# A minibinder interface on 2'-deoxynucleoside 5'-phosphate N-hydrolase 1

The target was 2'-deoxynucleoside 5'-phosphate N-hydrolase 1 from Mycobacteriales, possibly a single domain of the protein. The site spanned several strands, their neighbouring loops and helix ends, and stretches near both termini.

Target sequence: MMAEYPHVQRPKIFVAAPFSNYLNADGVFDRKFRQELEQFYACLASAGFEYFSAQVNEDWGSSPLAPAECVPIDHKELVSSDVVVAVLGSPPSLGVAVELGWASALQKPILILGTAIDSSSMIAGLDRVTNVRFIDRDLGIDVSGRDLGRLVVSRLLPD

Starting sequence of the 63-residue minibinder: MSEKEKEKKKLEGKLFNLFILLNVVKKNMKHPENFSKKEQKMLAKMKKVLEEMIKETEEKLKQ

The predicted pose of the binder on its target:
């Protein structure tokens, strides 16, 4: 179907995931969580999706950007994305919550991953004002990055 | 899960994907320099079809 139309690009994914909460005192990103995210990103890339990740953009904390630099970049990347995939923390990360607010205001479809959905009424009710789907799985707890990636890819591909 | 709830989940998934496709089409339409006039007309037609399918799916979800 889409192959009959002009070069419609593959959807771009903005990945909203906890960042500062996973940095230790030395600014080193949690190794286990990084491995799960990398497996997840590899699955998205293998399925042909372009994605943006603040963690990758700042080299997992090794190349940090000041707020005056990273916030405009993250906002621009979200604006240019076709879908937002949010990995919640427990509790949900403040940064992810801000990005969910941006995505909702811009009417982006949102896929929210995590079991802490009900820890915030603003997140729990987001599907009442925006195209939101939930996957009640915690990355690196309930599901590996690879298996979560397969699940997300299946949800993002047309039937 | 009831049959009605299975149908609702199916429609919600369809609606989700329709909005993703609409975003892709709208984004391409913002760069007409990348497309021939024929292709620009096809993009506009795709947008209309997707908007109609979204409306139909939303109406089914109200039932």
């Amino acid at each position: 179907m889409m192959a009959e139309y002009p070069h419609v690009q593959r959807p771009k994914i903005f990945v909203a995931a906890p960042f500062s909460n996973y940095l230790n005192a030395d600014g080193v990103f949690d190794r286990k969580f990084r491995q799960e995210l990398e497996q997840f990103y590899a699955c998205l890339a293998s399925a042909g999706f372009e994605y943006f990740s603040a963690q990758v953009n700042e080299d997992w904390g090794s190349s940090p950007l000041a707020p005056a630099e990273c916030v405009p970049i993250d906002h621009k990347e979200l604006v240019s994305s076709d879908v937002v995939v949010a990995v919640l923390g427990s509790p949900p990360s403040l940064g992810v919550a801000v990005e969910l607010g941006w995505a909702s205001a811009l009417q982006k479809p949102i896929l929210i991953l995590g079991t802490a959905i009900d820890s915030s009424s603003m997140i729990a009710g987001l599907d009442r004002v925006t195209n939101v789907r939930f996957i009640d799985r915690d990355l690196g707890i309930d599901v590996s990055g690879r298996d979560l990636g397969r699940l997300v890819v299946s949800r993002l591909l047309p039937d | 899960m009831s049959e009605k709830e299975k149908e609702k989940k199916k429609l919600e998934g369809k609606l989700f994907n329709l909005f993703i496709l609409l975003n892709v089409v709208k984004k391409n339409m913002k760069h007409p320099e990348n497309f021939s006039k024929k292709e620009q007309k096809m993009l506009a037609k795709m947008k209309k079809v997707l908007e109609e399918m979204i409306k139909e799916t939303e109406e089914k979800l109200k039932q």

All structures and outcomes here were computed rather than measured, and remain unverified predictions. Each variant was made from, and compared with, the best design up to that point, called the reference.

At the start, the binder's first helix laid Phe16, Ile20 and Val24 along a largely nonpolar patch that included target Pro11, Val83 and Pro109. Target Arg133 and Asp82 flanked this patch. The binder's second helix rested against the target's N-terminal loop.

## The nonpolar patch and target Asp82

I20T replaced binder Ile20, which sat on the first helix against target Pro11, Val83 and Pro109. With threonine in place, the binder was predicted to bind worse than the reference. Of those partners Thr20 kept only Pro11, and binder Lys27 lost its hydrogen bond to the backbone of target Ser80. In this pose, the smaller, more polar side chain probably covered the patch less well.

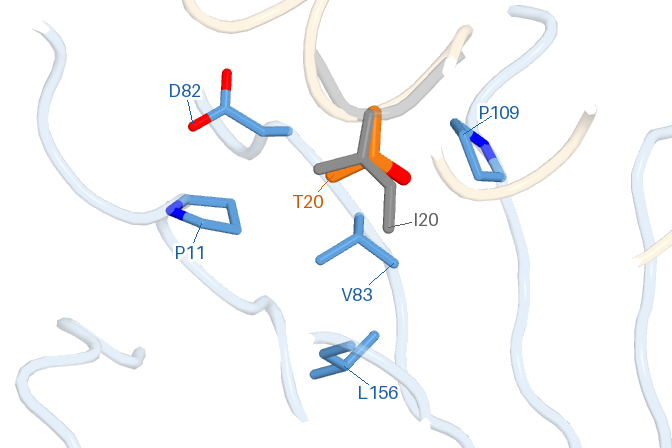
I20T beside target Pro11, Val83 and Pro109, with the old side chain in gray, the new one in orange and target residues in blue. In every panel, a dashed line is a polar contact in that particular model; the text follows the consensus of the predictions, so the two can differ.

I20V shortened the same isoleucine over target Pro11, Val83 and Pro109. Swapping in valine left predicted binding about the same. Val20 reached all the same partners, and binder Asn17 gained a hydrogen bond to the backbone of target Arg155. A branched nonpolar side chain seemed sufficient even when one carbon smaller. The reference kept Ile20.

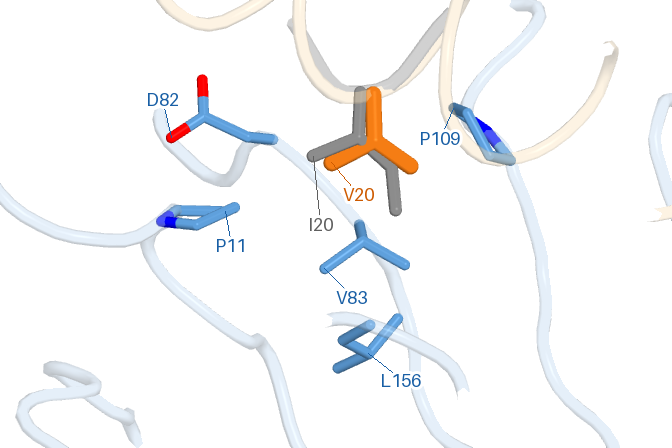
I20V with target Pro11, Val83 and Pro109.

K27R changed binder Lys27, late in the first helix, which formed a salt bridge with target Asp82 and a hydrogen bond to the backbone of Ser80. Once this replacement was made, the modelled interaction was strengthened, and the variant became the reference. Arg27 kept the salt bridge but not the hydrogen bond, while binder Phe16 and Val24 lost contact with target Val83 and Val8, respectively. The contacts did not explain the gain, although arginine's broad guanidinium group may pair better with the carboxylate.

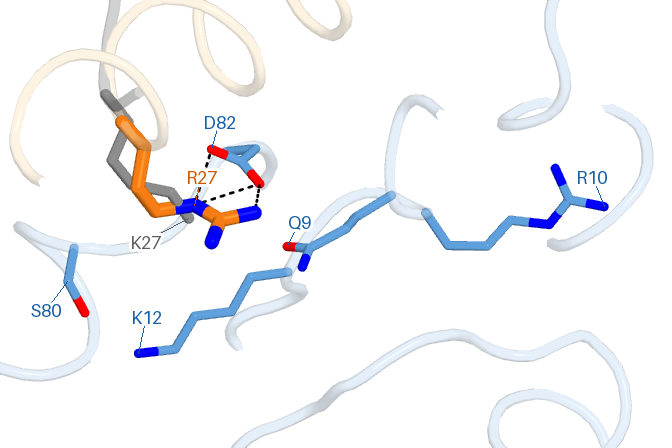
K27R near target Lys12, Ser80 and Asp82.

F19I, V24I and R27M altered the first helix where Phe19 met target Asn131, Val24 lay against target Pro11 and Asp82, and Arg27 paired with that aspartate. Given these replacements, the binder was expected to bind far worse. It could not be placed reliably on the target. Removing the charge at position 27 was a plausible cause, but its effect could not be separated from the others.

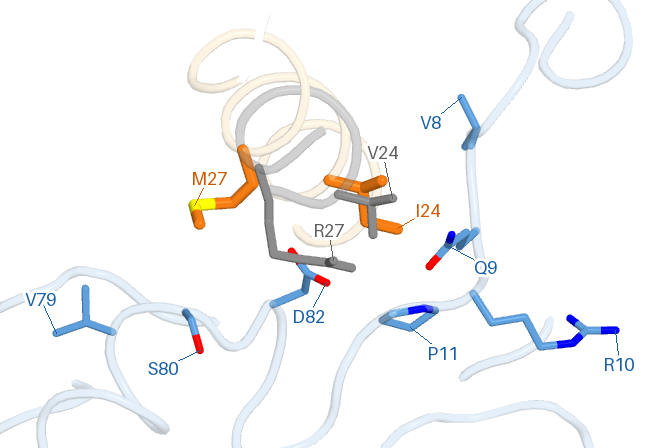
V24I and R27M with target Pro11, Ser80 and Asp82.

N17R, I20W, R27A and N28S came together on the first helix. Binder Asn17 had grazed target Arg155, Leu156 and Leu157, Ile20 had covered the patch, Arg27 had paired with target Asp82, and Asn28 had just reached target Gln9. This variant's predicted binding fell far below that of the reference, and no dependable bound arrangement emerged. Tryptophan may have crowded the patch while alanine removed the salt bridge.

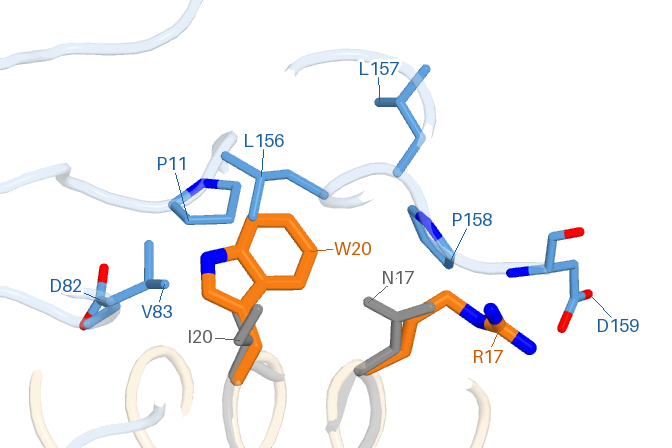
I20W and N17R laid onto the earlier design's pose, near target Pro11, Val83 and Leu156.

## The strands beneath binder position 16

G13E, F16M, I20R and M42Y involved both binder helices. Gly13 had lain at the edge of target Arg133, and Phe16 had spread over target Pro109, Ile110, Leu111, Asn131 and Arg133. Ile20 had occupied the patch, and Met42 had rested on target Tyr5 and Pro6. With these in place, the binder was predicted to bind far worse, and its position was uncertain. Losing the aromatic ring and putting a charge on a nonpolar surface were both possible causes.

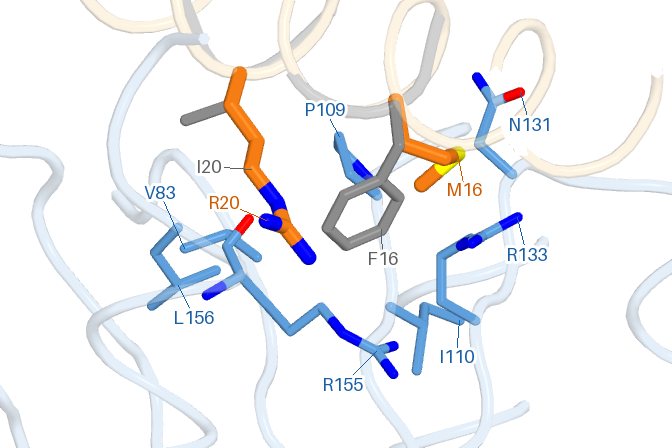
F16M and I20R overlaid on the earlier design's pose, with target Val83, Pro109, Ile110 and Arg133.

E12H, F16T and L43Y replaced binder Glu12, which formed a salt bridge with target Arg133, the broadly packed Phe16, and second-helix Leu43, which had no lasting target contact. Swapping these in gave a much weaker binder in the model. His12 held no stable contact, and Tyr43 only brushed target His7. Thr16 hydrogen-bonded to target Asn131 and touched Arg133, but no longer covered Pro109, Ile110 or Leu111. New polar contacts apparently could not make up for the lost packing and salt bridge.

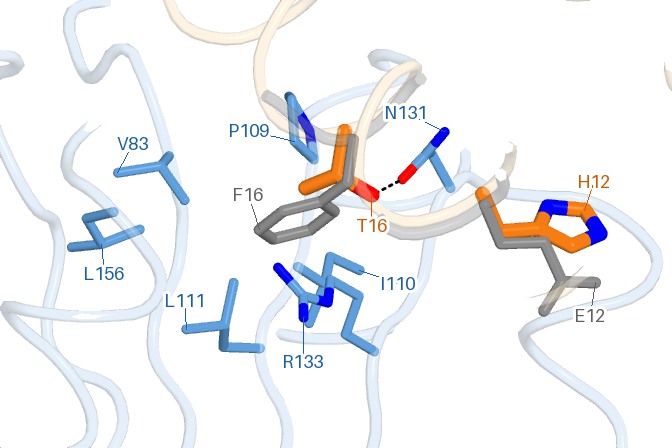
F16T and E12H beside target Pro109, Leu111, Asn131 and Arg133.

## The loops around target Pro11 and Asp82

I20K, V24H, R27S and N28Y changed binder Ile20 and Val24, which both touched target Pro11, along with Arg27 at target Asp82 and Asn28 at the fringe of target Gln9. Once they were made, the predicted interaction was severely undermined. The pose was too uncertain for contacts to be read. Polar groups over the patch and the missing salt bridge could each have contributed.

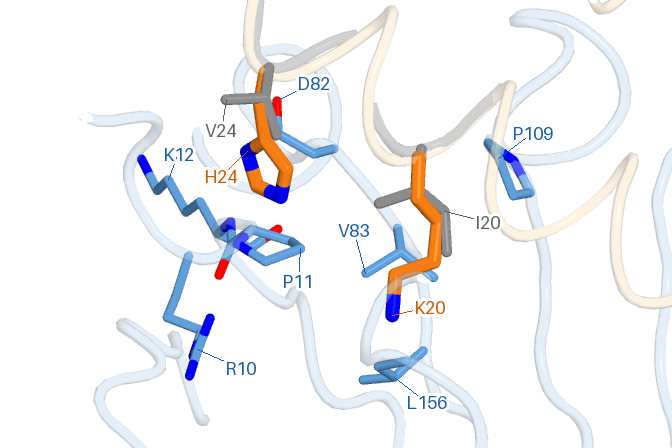
I20K and V24H placed on the earlier design's pose, near target Pro11, Asp82 and Val83.

F19I, R27F and E39M replaced binder Phe19 at target Asn131, Arg27 at target Asp82, and second-helix Glu39 at target Pro6. Given this set, the binder was expected to bind far worse, and the model settled on no clear placement. Phenylalanine cannot form a salt bridge with aspartate, which offered a likely reason, though the other replacements may also have mattered.

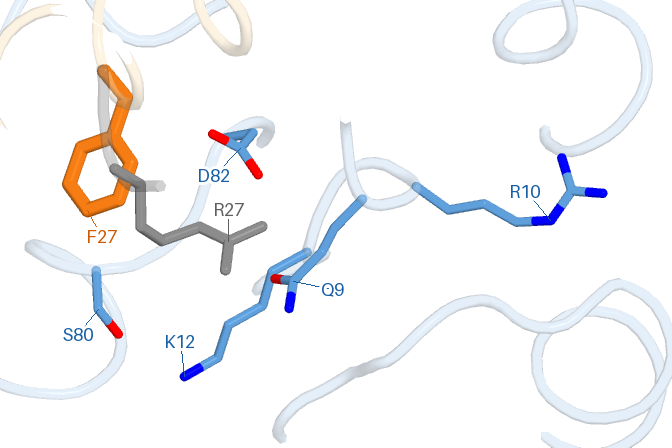
R27F with target Lys12, Ser80 and Asp82.

R27Q changed only the binder arginine paired with target Asp82. The variant's computed binding underperformed the reference by a wide margin. Gln27 lay against target Ser80 and hydrogen-bonded to the backbone of Val79 and Ser80, while the backbone of binder Val24 gained a hydrogen bond to target Asp82. This isolated replacement gave the clearest sign that position 27 needed a positive charge, for which neutral hydrogen bonds seemed a poor substitute. The reference still carried K27R alone.

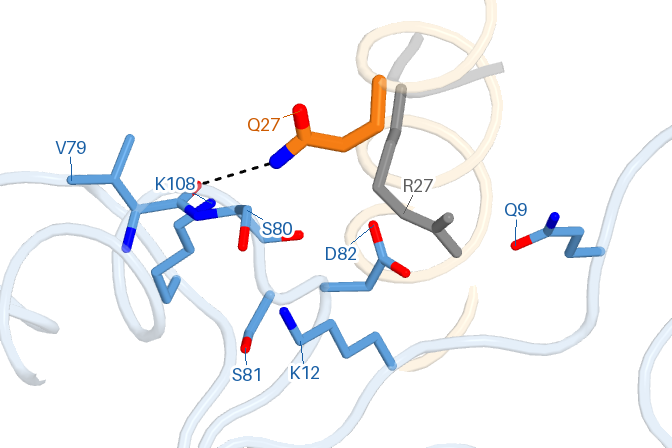
R27Q among target Val79, Ser80 and Asp82.

## Target Arg133 and Arg155

E12K, G13D and L21Q all lay on the first helix. Binder Glu12 had paired with target Arg133, Gly13 had skimmed the same arginine, and Leu21 had rested on target Pro158. With these in place, the binder was predicted to bind better, and all three entered the reference.

Asp13 formed salt bridges with both target Arg133 and Arg155, while Gln21 kept only a faint contact with target Pro158. Binder Lys12 packed against target Arg133 despite their like charges, and binder Lys9 also came close to it. The aspartate's pairing plausibly outweighed that repulsion, although no variant tested it alone.

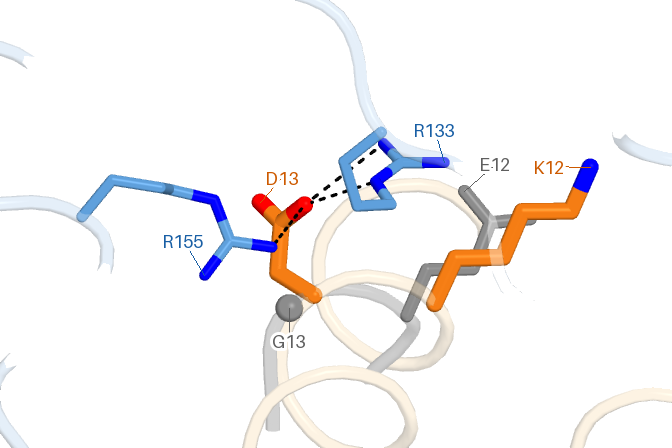
G13D and E12K beside target Arg133 and Arg155.

## The middle and end of the first helix

F16I, Q21A, V24S and R27Q replaced binder Phe16 on the target strands, Gln21 near target Pro158, Val24 on target Pro11 and Asp82, and Arg27 in its salt bridge. Swapping them in produced a far weaker predicted binder, with no trustworthy pose. R27Q had already been damaging alone, and smaller side chains at positions 16 and 24 may have cost packing as well.

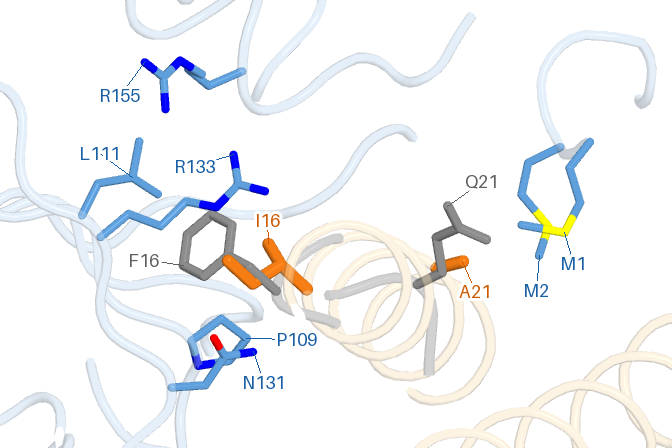
F16I and Q21A with target Met2, Pro109, Leu111 and Arg133.

R27L, N28L and F35Y changed binder Arg27 at target Asp82, Asn28 in light contact with target Val8 and Gln9, and Phe35, which reached target His7 from the loop between the helices. Once they were made, the modelled interaction was greatly weakened. Leu27 rested on target Ser80 and Leu28 on target Gln9, while Tyr35 had no persistent partner. The added packing probably did not repay the loss of the salt bridge and the loop contact.

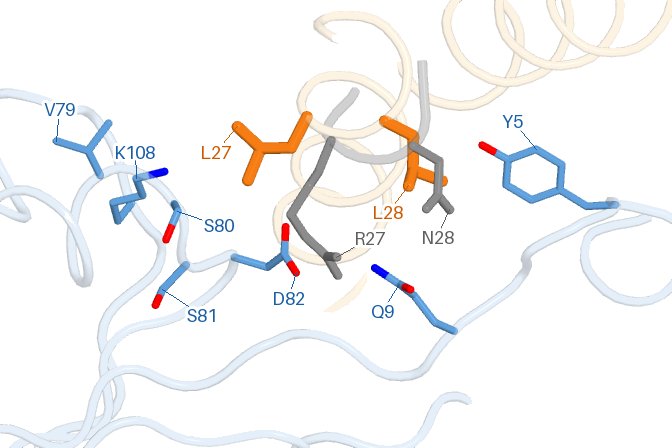
R27L and N28L near target Gln9, Ser80 and Asp82.

K30A trimmed binder Lys30, which sat at the end of the first helix without a regular target partner. Given alanine there, the binder was expected to bind about as well as before. Ala30 made no lasting contact either, suggesting that this position lay outside the interface. The reference kept Lys30.

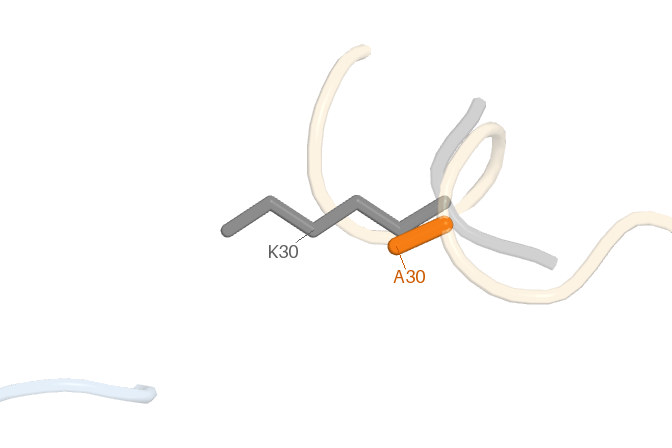
K30A, with no target residue close enough to be drawn.

## The target's terminal segments and the adjoining patch

K9E, N17Y, I20T and M42E came together. Binder Lys9 had been close to the like charge of target Arg133, and Asn17 had hydrogen-bonded to target Arg155. Ile20 had covered target Pro11, Val83 and Pro109, and Met42 had lain on target Tyr5 and Pro6. The variant's predicted binding outperformed the reference, and all four replacements were carried forward.

The binder shifted on the target. Glu9 formed a salt bridge with target Arg133. Tyr17 packed against target Tyr5, Pro6, Leu156 and Pro158, and hydrogen-bonded to His7 and the backbone of Pro6. Thr20 touched target Pro11 and Val83, while Glu42 had no stable contact. Binder Phe16 gained target Val83 and Leu156 but left Asn131.

The charge reversal and a ring spanning both terminal segments were plausible sources of the gain, though neither was isolated. Since I20T had been unfavorable alone, it was either offset by its companions or better suited to the shifted pose.

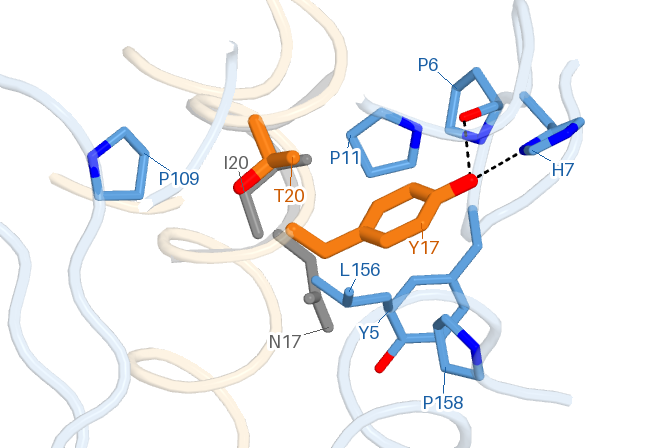
N17Y and I20T with target Tyr5, Pro6, His7, Pro11, Leu156 and Pro158.

F16L, Q21W, N23Y and V25A altered the centre of the first helix. Binder Phe16 had covered target Val83, Pro109, Ile110, Leu111, Arg133 and Leu156. Gln21 had hydrogen-bonded to the target backbone at Val8 and Gln9, Asn23 had done so at Asp82, and Val25 had touched target Val8. With these in place, the binder was predicted to bind worse, so the reference was unchanged.

Leu16 kept only target Pro109, Ile110 and Arg133, and Ala25 fell out of contact. Trp21 packed against target Met2, Val8, Arg10, Pro11 and Leu157, and Tyr23 against target Asp82, Gln107, Lys108 and Pro109. Both also hydrogen-bonded to the target backbone. However, binder Tyr17 lost its packing on target Tyr5 and its hydrogen bond to Pro6. The extensive new contacts apparently did not compensate for disturbing the established ones.

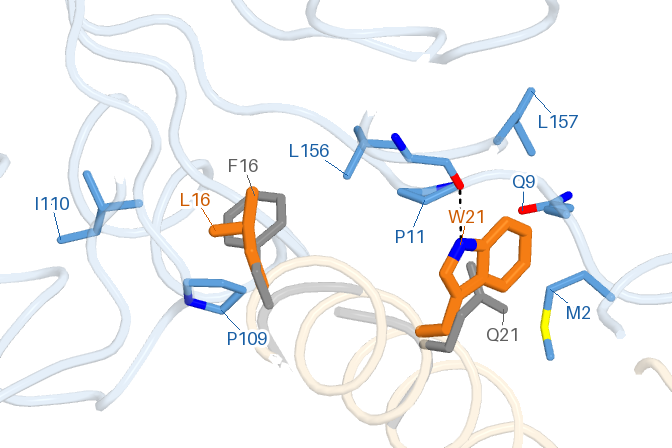
F16L and Q21W near target Met2, Pro11, Pro109, Ile110 and Leu156.

## The interface as a whole

The best design carried K9E, E12K, G13D, N17Y, I20T, L21Q, K27R and M42E. It was predicted to bind far better than the starting design, and its interface was modelled with confidence.

Final sequence: MSEKEKEKEKLKDKLFYLFTQLNVVKRNMKHPENFSKKEQKELAKMKKVLEEMIKETEEKLKQ

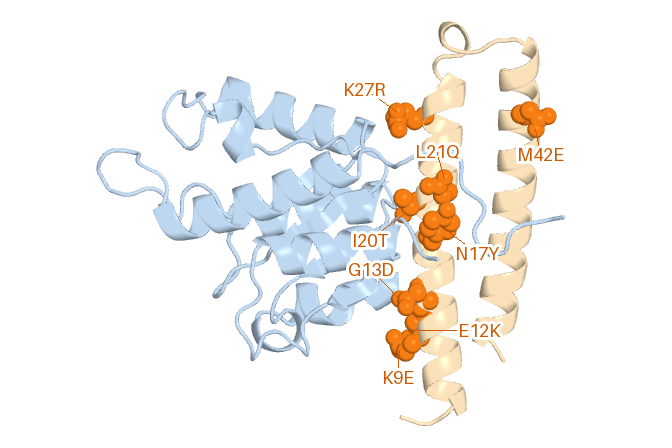
The whole final complex, with the target in pale blue, the binder in pale orange and side chains that differ from the start as orange spheres.

The predictions favored a helix with a well-packed centre and complementary charges at either end. The firmest preference was for a positive side chain at binder position 27, opposite target Asp82, with arginine ahead of lysine. At the other end, acids at binder positions 9 and 13 matched target Arg133, with Asp13 also reaching Arg155, although that evidence came from combined replacements.

In the centre, the favored design had Phe16 over the target strands and Tyr17 between the terminal segments. Binder position 20 suited a compact branched side chain: isoleucine or valine in the original pose, with threonine accepted only alongside other changes. Binder Val24 and Val25 supplied nonpolar packing, and Gln21 and Asn23 bonded to the target backbone.

Above all, the predictions argued against a neutral residue at binder position 27. Less directly, they disfavored giving up the ring at position 16, putting a bulky or charged side chain at position 20, and adding large aromatics at the expense of existing contacts.